A binding site lined mostly with nonpolar side chains poses a chemical problem: burying such a surface is favorable, but the partner must match its shape and satisfy any polar groups that lose their water along the way. Here the site belongs to a DUF3617 family protein from Kerstersia, and the binder is a nanobody. All structures, and the effects of all sequence changes, are computed rather than measured.

Target sequence: MKLSQFAVAASLAVLSSQGQAAQYPFADLQAFQGLENGLWHWTMTTQPRQPVIPDQDQRRCVDIARSLERAMQEIQKNAPQCAIQVQSDTAERAELSSQCPAMQIMPGIAVPAMQISYLVQRLGKNEIQVVATAPNFLTGSGNLSFRHQAQRLGACPQQ

Starting nanobody: QVQLVESGGGLVQAGGSLRLSCAASGFDGLVLYVRWYRQAPGKEREWVAAINSLRGSTYYADSVKGRFTISRDNAKNTVYLQMNSLKPEDTAVYYCNVLSLSSFGPLPNYWGQGTQVTVSA

Co-folded model of the target and the binder:
Amino acid sequence: MKLSQFAVAASLAVLSSQGQAAQYPFADLQAFQGLENGLWHWTMTTQPRQPVIPDQDQRRCVDIARSLERAMQEIQKNAPQCAIQVQSDTAERAELSSQCPAMQIMPGIAVPAMQISYLVQRLGKNEIQVVATAPNFLTGSGNLSFRHQAQRLGACPQQ
Amino acid sequence: QVQLVESGGGLVQAGGSLRLSCAASGFDGLVLYVRWYRQAPGKEREWVAAINSLRGSTYYADSVKGRFTISRDNAKNTVYLQMNSLKPEDTAVYYCNVLSLSSFGPLPNYWGQGTQVTVSA
């Protein structure tokens, strides 16, 4: 499973930390309800454009429930230090944030604590956009956004 | 699926050399740093070396400076740790670690399974 299929679902991590909130499964966001399994076209671009982060353009068969479940497990396994909170949740739109504490890369060099903002938009019956925005530590100023767009093309080819 | 596979560990006499490899696959995001850590029995895991994937800058813990060299072969998607002048104190399991940038969070951590290095007196 490539990151591209996880990126449709996994731009929404749903785990609160520090014993104050229950895990929020991202499968429960209203904007994800009613998405159908099938062949999906997924793209990812950055704003501003970052040549070292290549655009993604993939077509893959997706089982929506399975993909959301795997994405949550991946986040819990690989980025447990970040706490995610749902700030609003409607059928057309969800807003989330992720609070990540400072992380030491090596003695004397660290990534500072930061907040990542997520905007989920349902654009159609089988069309969704997720924009994740964080401080641009590649350049040291401004923000870097990852725009994910996903749209169902139809049923998966028979195999 | 992200996979990190370390290799090149083994038994060597003090003063000898080993070259560890970390092969990475399945990353669709940006790899920012590849790091080596080690953990000796009964001790905490400690940082050994790092390479910045974009700029190629290298960094070393004081205990290994001058003896260890980290490098990358972009064609093979592989990072190496050349370990020279090995000492019994270098005995540990060596782990490869990747920091990446993705939309999940700024720096997801990925770990390999480790490779044993044993340096005999």

Numbering is sequential along each chain and follows no antibody scheme. Each candidate makes replacements in the incumbent, the best nanobody so far, and is compared with it.

The first candidate, Y33N+L107D+Y110I, gives a large predicted loss. In the incumbent, Tyr33 of CDR1 rests on target Ile105 and Met106, while Leu107 and Tyr110 of CDR3 meet target Val111 and Asn78. The candidate has no reliable pose. Putting polar groups against nonpolar partners is a plausible cause, but the three effects cannot be separated.

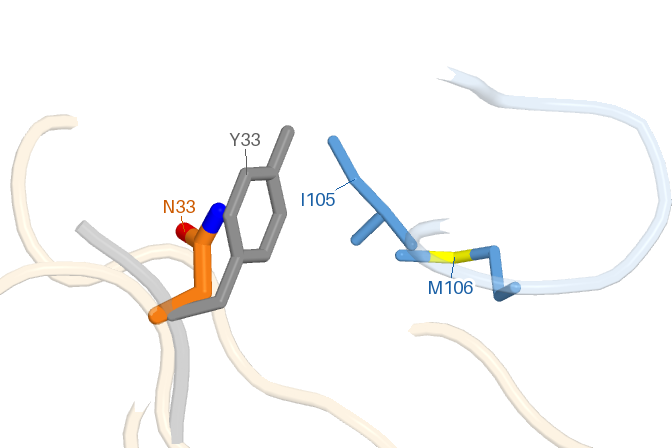
Y33N, laid onto the earlier pose beside target Ile105 and Met106, with the old side chain gray, the new one orange and target residues blue. Each close-up shows one of several predicted models, with close polar atoms joined by dashes; a bond that most other predictions lack is treated as absent in the text.

L30A+R55K+F104Y is predicted to be neutral. In CDR1, Ala30 keeps target Val52 and trades Leu138 for Ile53. CDR2 position 55, which only grazed target Leu138, now has no lasting contact. In CDR3, Tyr104 retains target Ile75 but lacks the Ala10 contact and the backbone hydrogen bond to Tyr118, while binder Pro106 gains target Phe137. These changes may offset one another, and the incumbent stays.

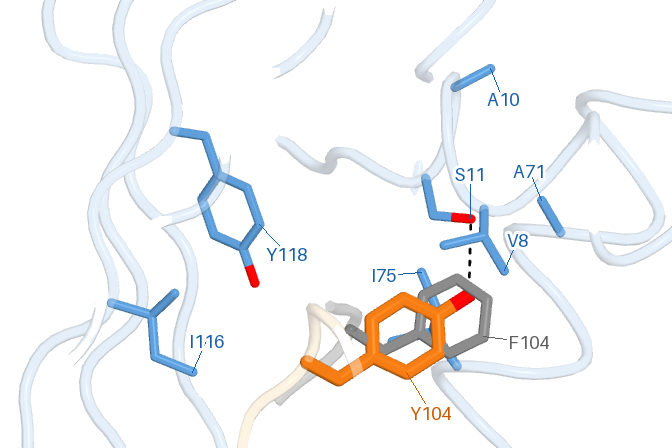
F104Y with target Ala10, Ile75 and Tyr118.

With D28G+Y59N+Y110F, the modelled interaction gets weaker. Gly28 in CDR1 cannot supply the aspartate's hydrogen bonds to the backbone of target Leu3 and Ser4. Asn59 in CDR2 reaches target Met106 but no longer Ile109, and Phe110 still lies against target Asn78. Binder Ser103 also loses its backbone bond to target Tyr118. Any of these losses could contribute.

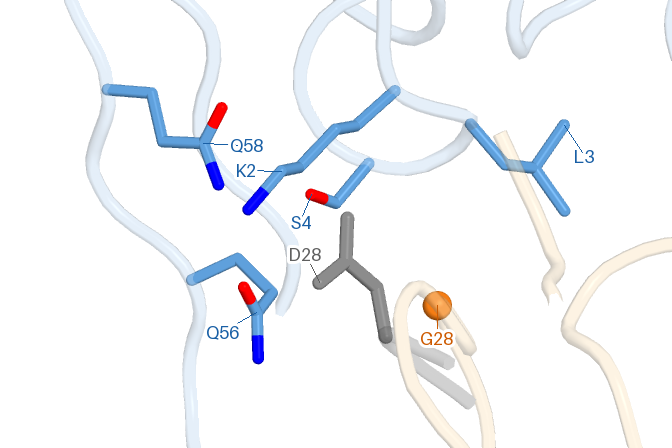
D28G near target Lys2, Leu3 and Ser4.

N109S is predicted to stabilize the complex and is carried forward. This CDR3 residue bonds to target Asn78 backbone to backbone, an interaction that serine preserves. Binder Leu99 gains a contact with target Met103, so the benefit may come indirectly, from how the loop settles.

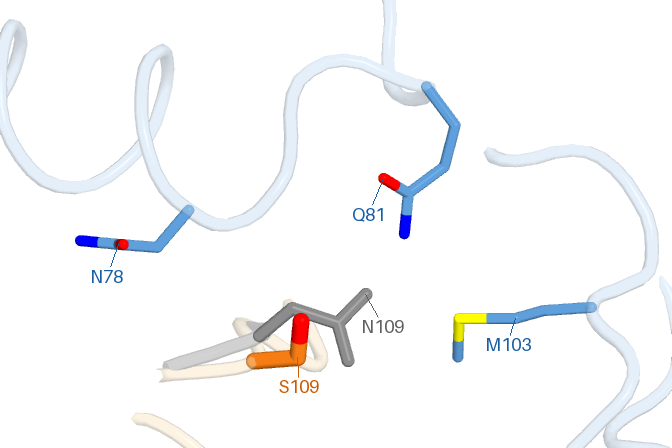
N109S with target Asn78, Gln81 and Met103.

Y59I+S109Q+Y110H brings a predicted gain and becomes the incumbent. Ile59 keeps target Met106 but gives up Ile109, and Gln109 preserves the backbone bond to target Asn78. His110 both packs against that asparagine and hydrogen-bonds to it, as suits an imidazole beside an amide. The pose also shifts, so the new bond cannot take sole credit.

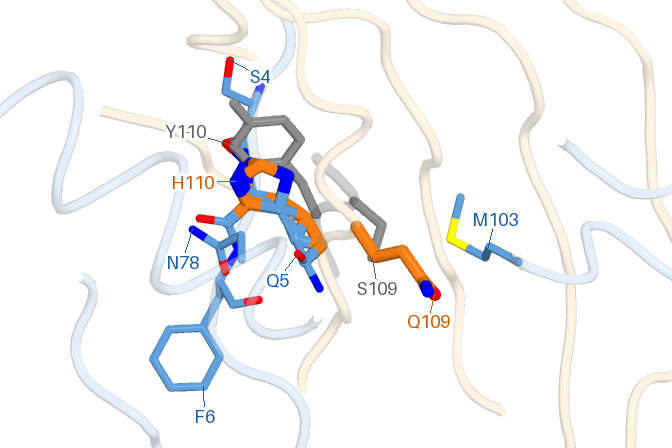
Y110H and S109Q near target Asn78 and Met103.

For S103G+P108T+Q109S, the prediction is essentially unchanged. In CDR3, Gly103 drops the serine's packing on target Met44 and Phe146 but keeps its backbone bond to His148. Thr108 adds target Ile75 to the proline's contact with Asn78, and Ser109 maintains the backbone pairing. The pose moves, and binder His110 loses its hydrogen bond. Nothing is carried forward.

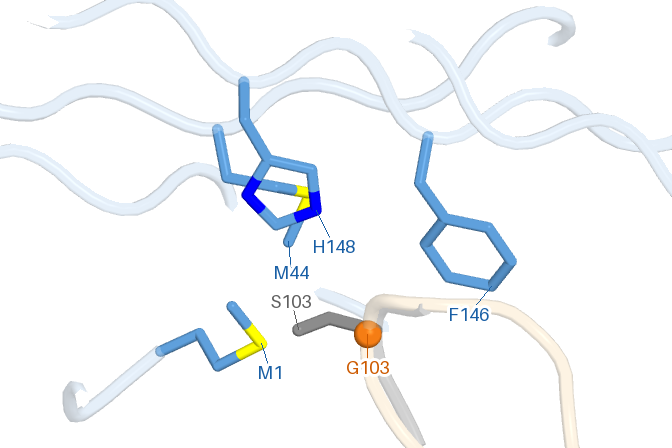
S103G with target Met44, Phe146 and His148.

I59Y+S103G+P108T is predicted to bind better and takes over as incumbent. Tyr59 again spans target Met106 and Ile109, Gly103 keeps its bond to target His148, and Thr108 lies against target Asn78. In the shifted pose, the backbone of binder Leu107 gains a hydrogen bond to target Gln81. The previous candidate shared two of these replacements, which suggests that restoring Tyr59, retaining Gln109, or both make the difference.

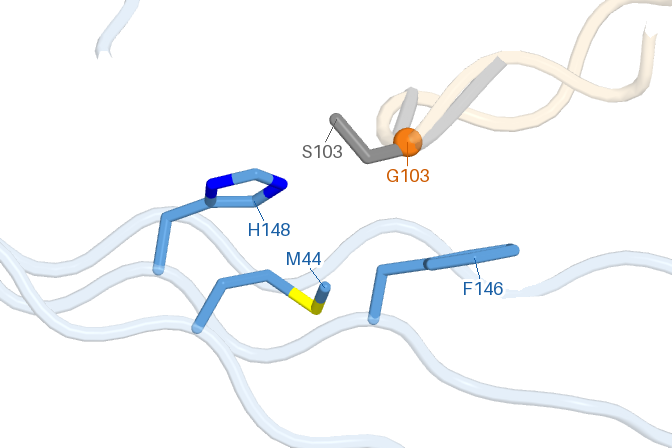
S103G beside target Met44, Phe146 and His148.

L32F+L101I+G105T is predicted to destabilize the complex severely. In CDR1, Phe32 abandons the leucine's contact with target Phe137 and only brushes Leu138. In CDR3, Ile101 moves from target Leu138 and Phe146 to Phe137, while Thr105, like the glycine, makes only glancing contact. The pose shifts, and binder Phe104 leaves target Ile75. Two new beta-branched residues may distort the loop.

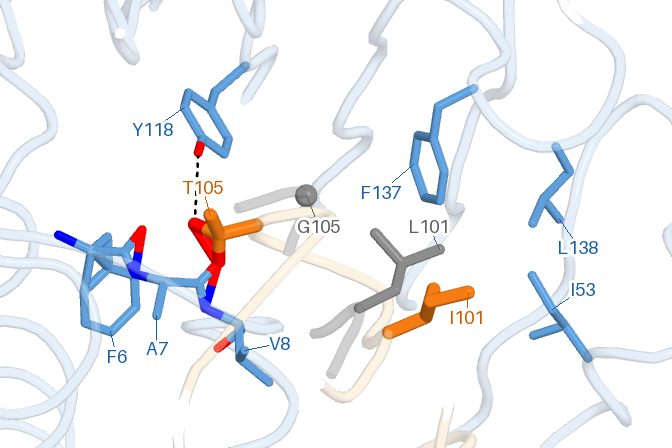
L101I and G105T with target Tyr118, Phe137 and Leu138.

A50K alone produces a large predicted loss. The methyl group of Ala50 in CDR2 sits against target Met106, and with lysine there is no dependable pose. A long, charged side chain probably finds neither room nor a compensating partner on this nonpolar patch.

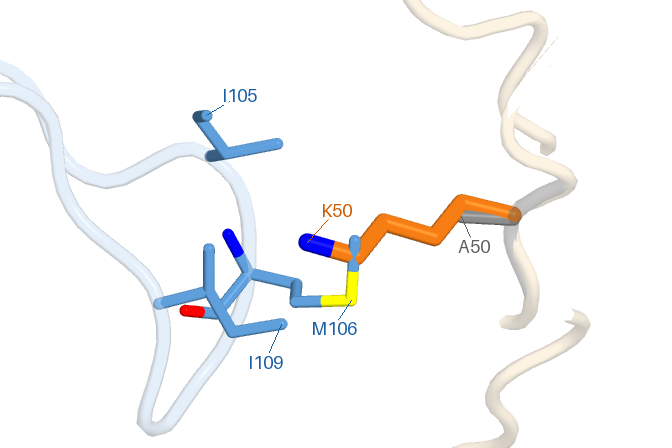
A50K, laid onto the earlier pose near target Ile105, Met106 and Ile109.

The predicted effect of G103N+T108V+Q109N is neutral, so the incumbent remains. Asn103 adds packing on target Met44, Val108 adds target Ile75, and the backbone bonds from binder positions 103 and 109 persist. However, binder Leu107 loses its bond to target Gln81, perhaps cancelling the extra packing.

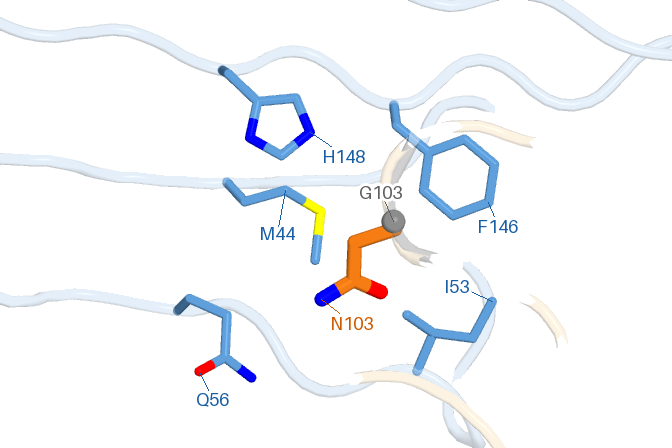
G103N with target Met44, Phe146 and His148.

T108I likewise leaves predicted binding about where it was and is not kept. The larger, nonpolar isoleucine reaches target Ile75 as well as Asn78, but the bond to target Gln81 again disappears. An added contact need not be a net benefit.

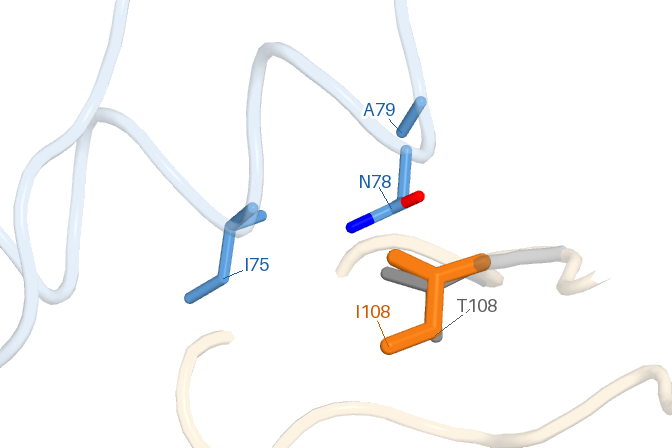
T108I beside target Ile75, Asn78 and Ala79.

D28I+Y33R+G105M is predicted to be strongly deleterious, and no credible pose emerges. Binder Asp28 has no stable contact left to lose in the incumbent. Arg33, however, puts a charge where tyrosine covered target Ile105 and Met106, and Met105 adds bulk where glycine skimmed target Ile116 and Phe146. Either could disrupt the fit.

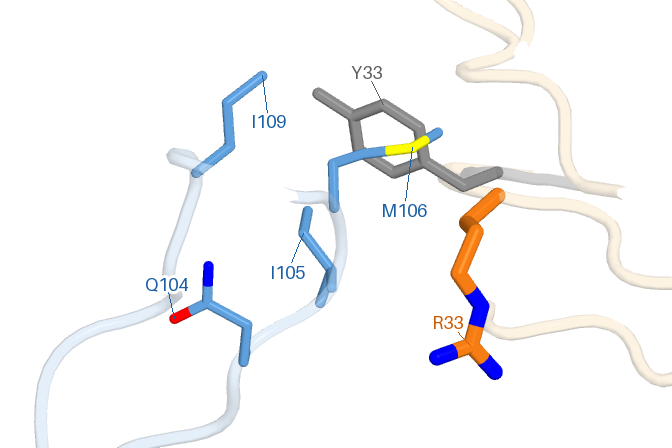
Y33R near target Ile105, Met106 and Ile109.

With G29E+G105S+P106L, the modelled interaction gets much weaker. Glu29 in CDR1 grazes target Lys2, where glycine made no lasting contact. Ser105 packs more closely on target Ile116 and Phe146, and Leu106 adds target Ile75 and Cys82 to the proline's Ile116. Yet binder Ala50, Leu99 and Leu101 lose target Met106, Ile105 and Leu138, respectively. Replacing the glycine-proline pair may reshape CDR3 at the expense of packing elsewhere.

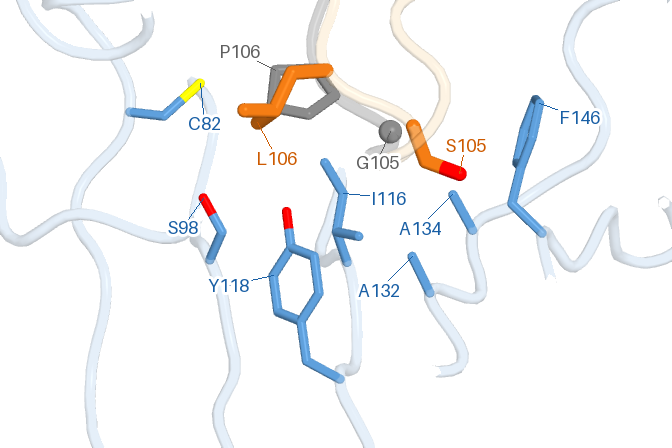
P106L and G105S with target Cys82, Ile116 and Phe146.

L32W makes no appreciable predicted difference and is set aside. The broad indole touches target Ile105, Val111 and Leu138 in addition to the leucine's Phe137. Meanwhile binder Ala50 loses target Met106, and the bond to target Gln81 goes. Bulk seems to be accommodated here, though at a price.

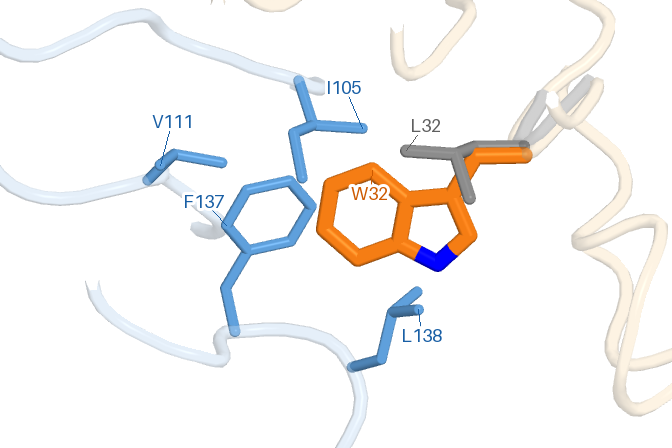
L32W among target Ile105, Val111, Phe137 and Leu138.

G105D is predicted to bind far worse. Aspartate makes only marginal contact with target Ile116 and Tyr118, but the pose shifts: binder Leu30 and Leu101 lose target Leu138, and binder Phe104 loses target Ile75. This single replacement shows that a position with little contact can matter greatly. Glycine may permit a backbone shape or close approach that other residues cannot, and a carboxylate in nonpolar surroundings would add to the cost.

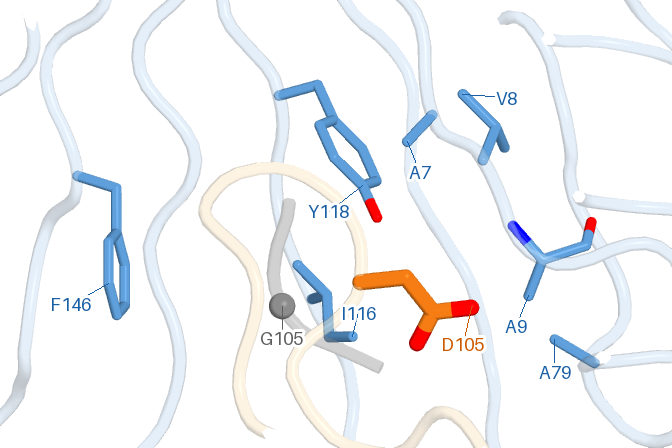
G105D near target Ile116, Tyr118 and Phe146.

A large predicted loss follows L54I+G105F+L107E, with no trustworthy pose. Ile54 alters the CDR2 side chain that met target Val52, Phe105 puts a ring in place of the glycine, and Glu107 brings charge where leucine packed on target Met103 and Val111. The last two seem the likelier causes, although neither is isolated.

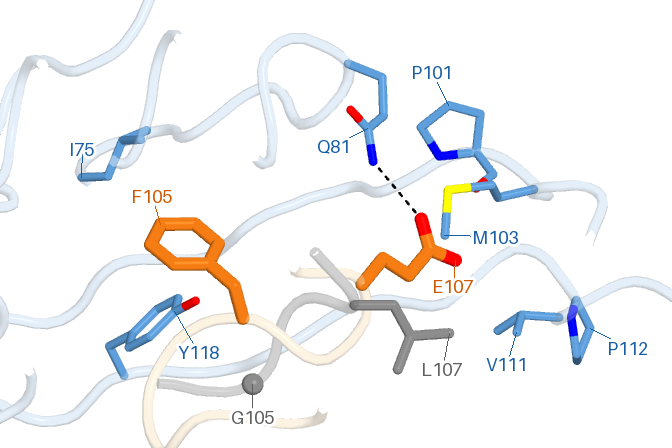
L107E and G105F near target Gln81, Met103, Val111 and Tyr118.

R35K+Y59V+L101M is predicted to destabilize the complex substantially. Lys35 in CDR1 preserves the arginine's hydrogen bond to the backbone of target Ile105, and Met101 keeps the leucine's partners, target Leu138 and Phe146. Val59 loses target Ile109 and scarcely reaches Met106. That is the clearest deficit, but the contacts do not fully explain so large an effect.

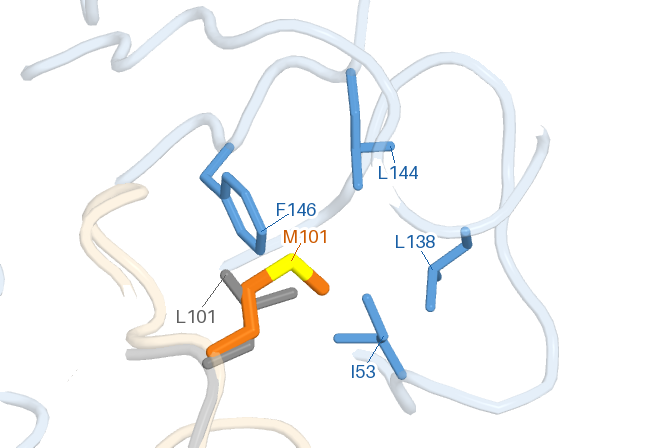
L101M with target Leu138, Leu144 and Phe146.

The best design overall is therefore the incumbent established by I59Y+S103G+P108T. It differs from the start by S103G+P108T+N109Q+Y110H, all in CDR3, and is predicted to bind far better, with a confidently modelled interface.

Final nanobody: QVQLVESGGGLVQAGGSLRLSCAASGFDGLVLYVRWYRQAPGKEREWVAAINSLRGSTYYADSVKGRFTISRDNAKNTVYLQMNSLKPEDTAVYYCNVLSLSGFGPLTQHWGQGTQVTVSA

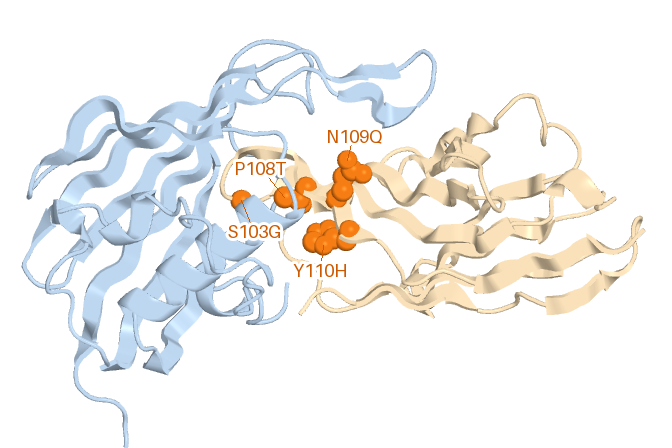
The final complex, with the target pale blue, the binder pale orange and side chains that differ from the start as orange spheres.

The predictions favor a close nonpolar fit around target Ile105, Met106 and Ile109, supplied by binder Tyr33, framework Trp47, a small Ala50, Tyr59 and Leu99, with Arg35 bonding to the target backbone. Binder Leu30, Leu32, Leu54 and Leu101 cover the patch formed by target Val52, Phe137, Leu138 and Phe146. In CDR3, Phe104, Pro106 and Leu107 provide nonpolar partners for target Ile75, Ile116, and Met103 with Val111, respectively.

Polar recognition rests largely on the CDR3 backbone, which bonds to target His148, Tyr118, Gln81 and Asn78. Binder positions 103, 108 and 109 accordingly accept several side chains, and the favored design places His110 against target Asn78.

The predictions argue for keeping binder Gly105 and against charge at positions 50 and 105, where single replacements show the cost. Combined replacements also caution against polar or charged residues at binder positions 33 and 107. Extra bulk at 32 or 108 brings no predicted gain, apparently because the added contacts displace existing ones.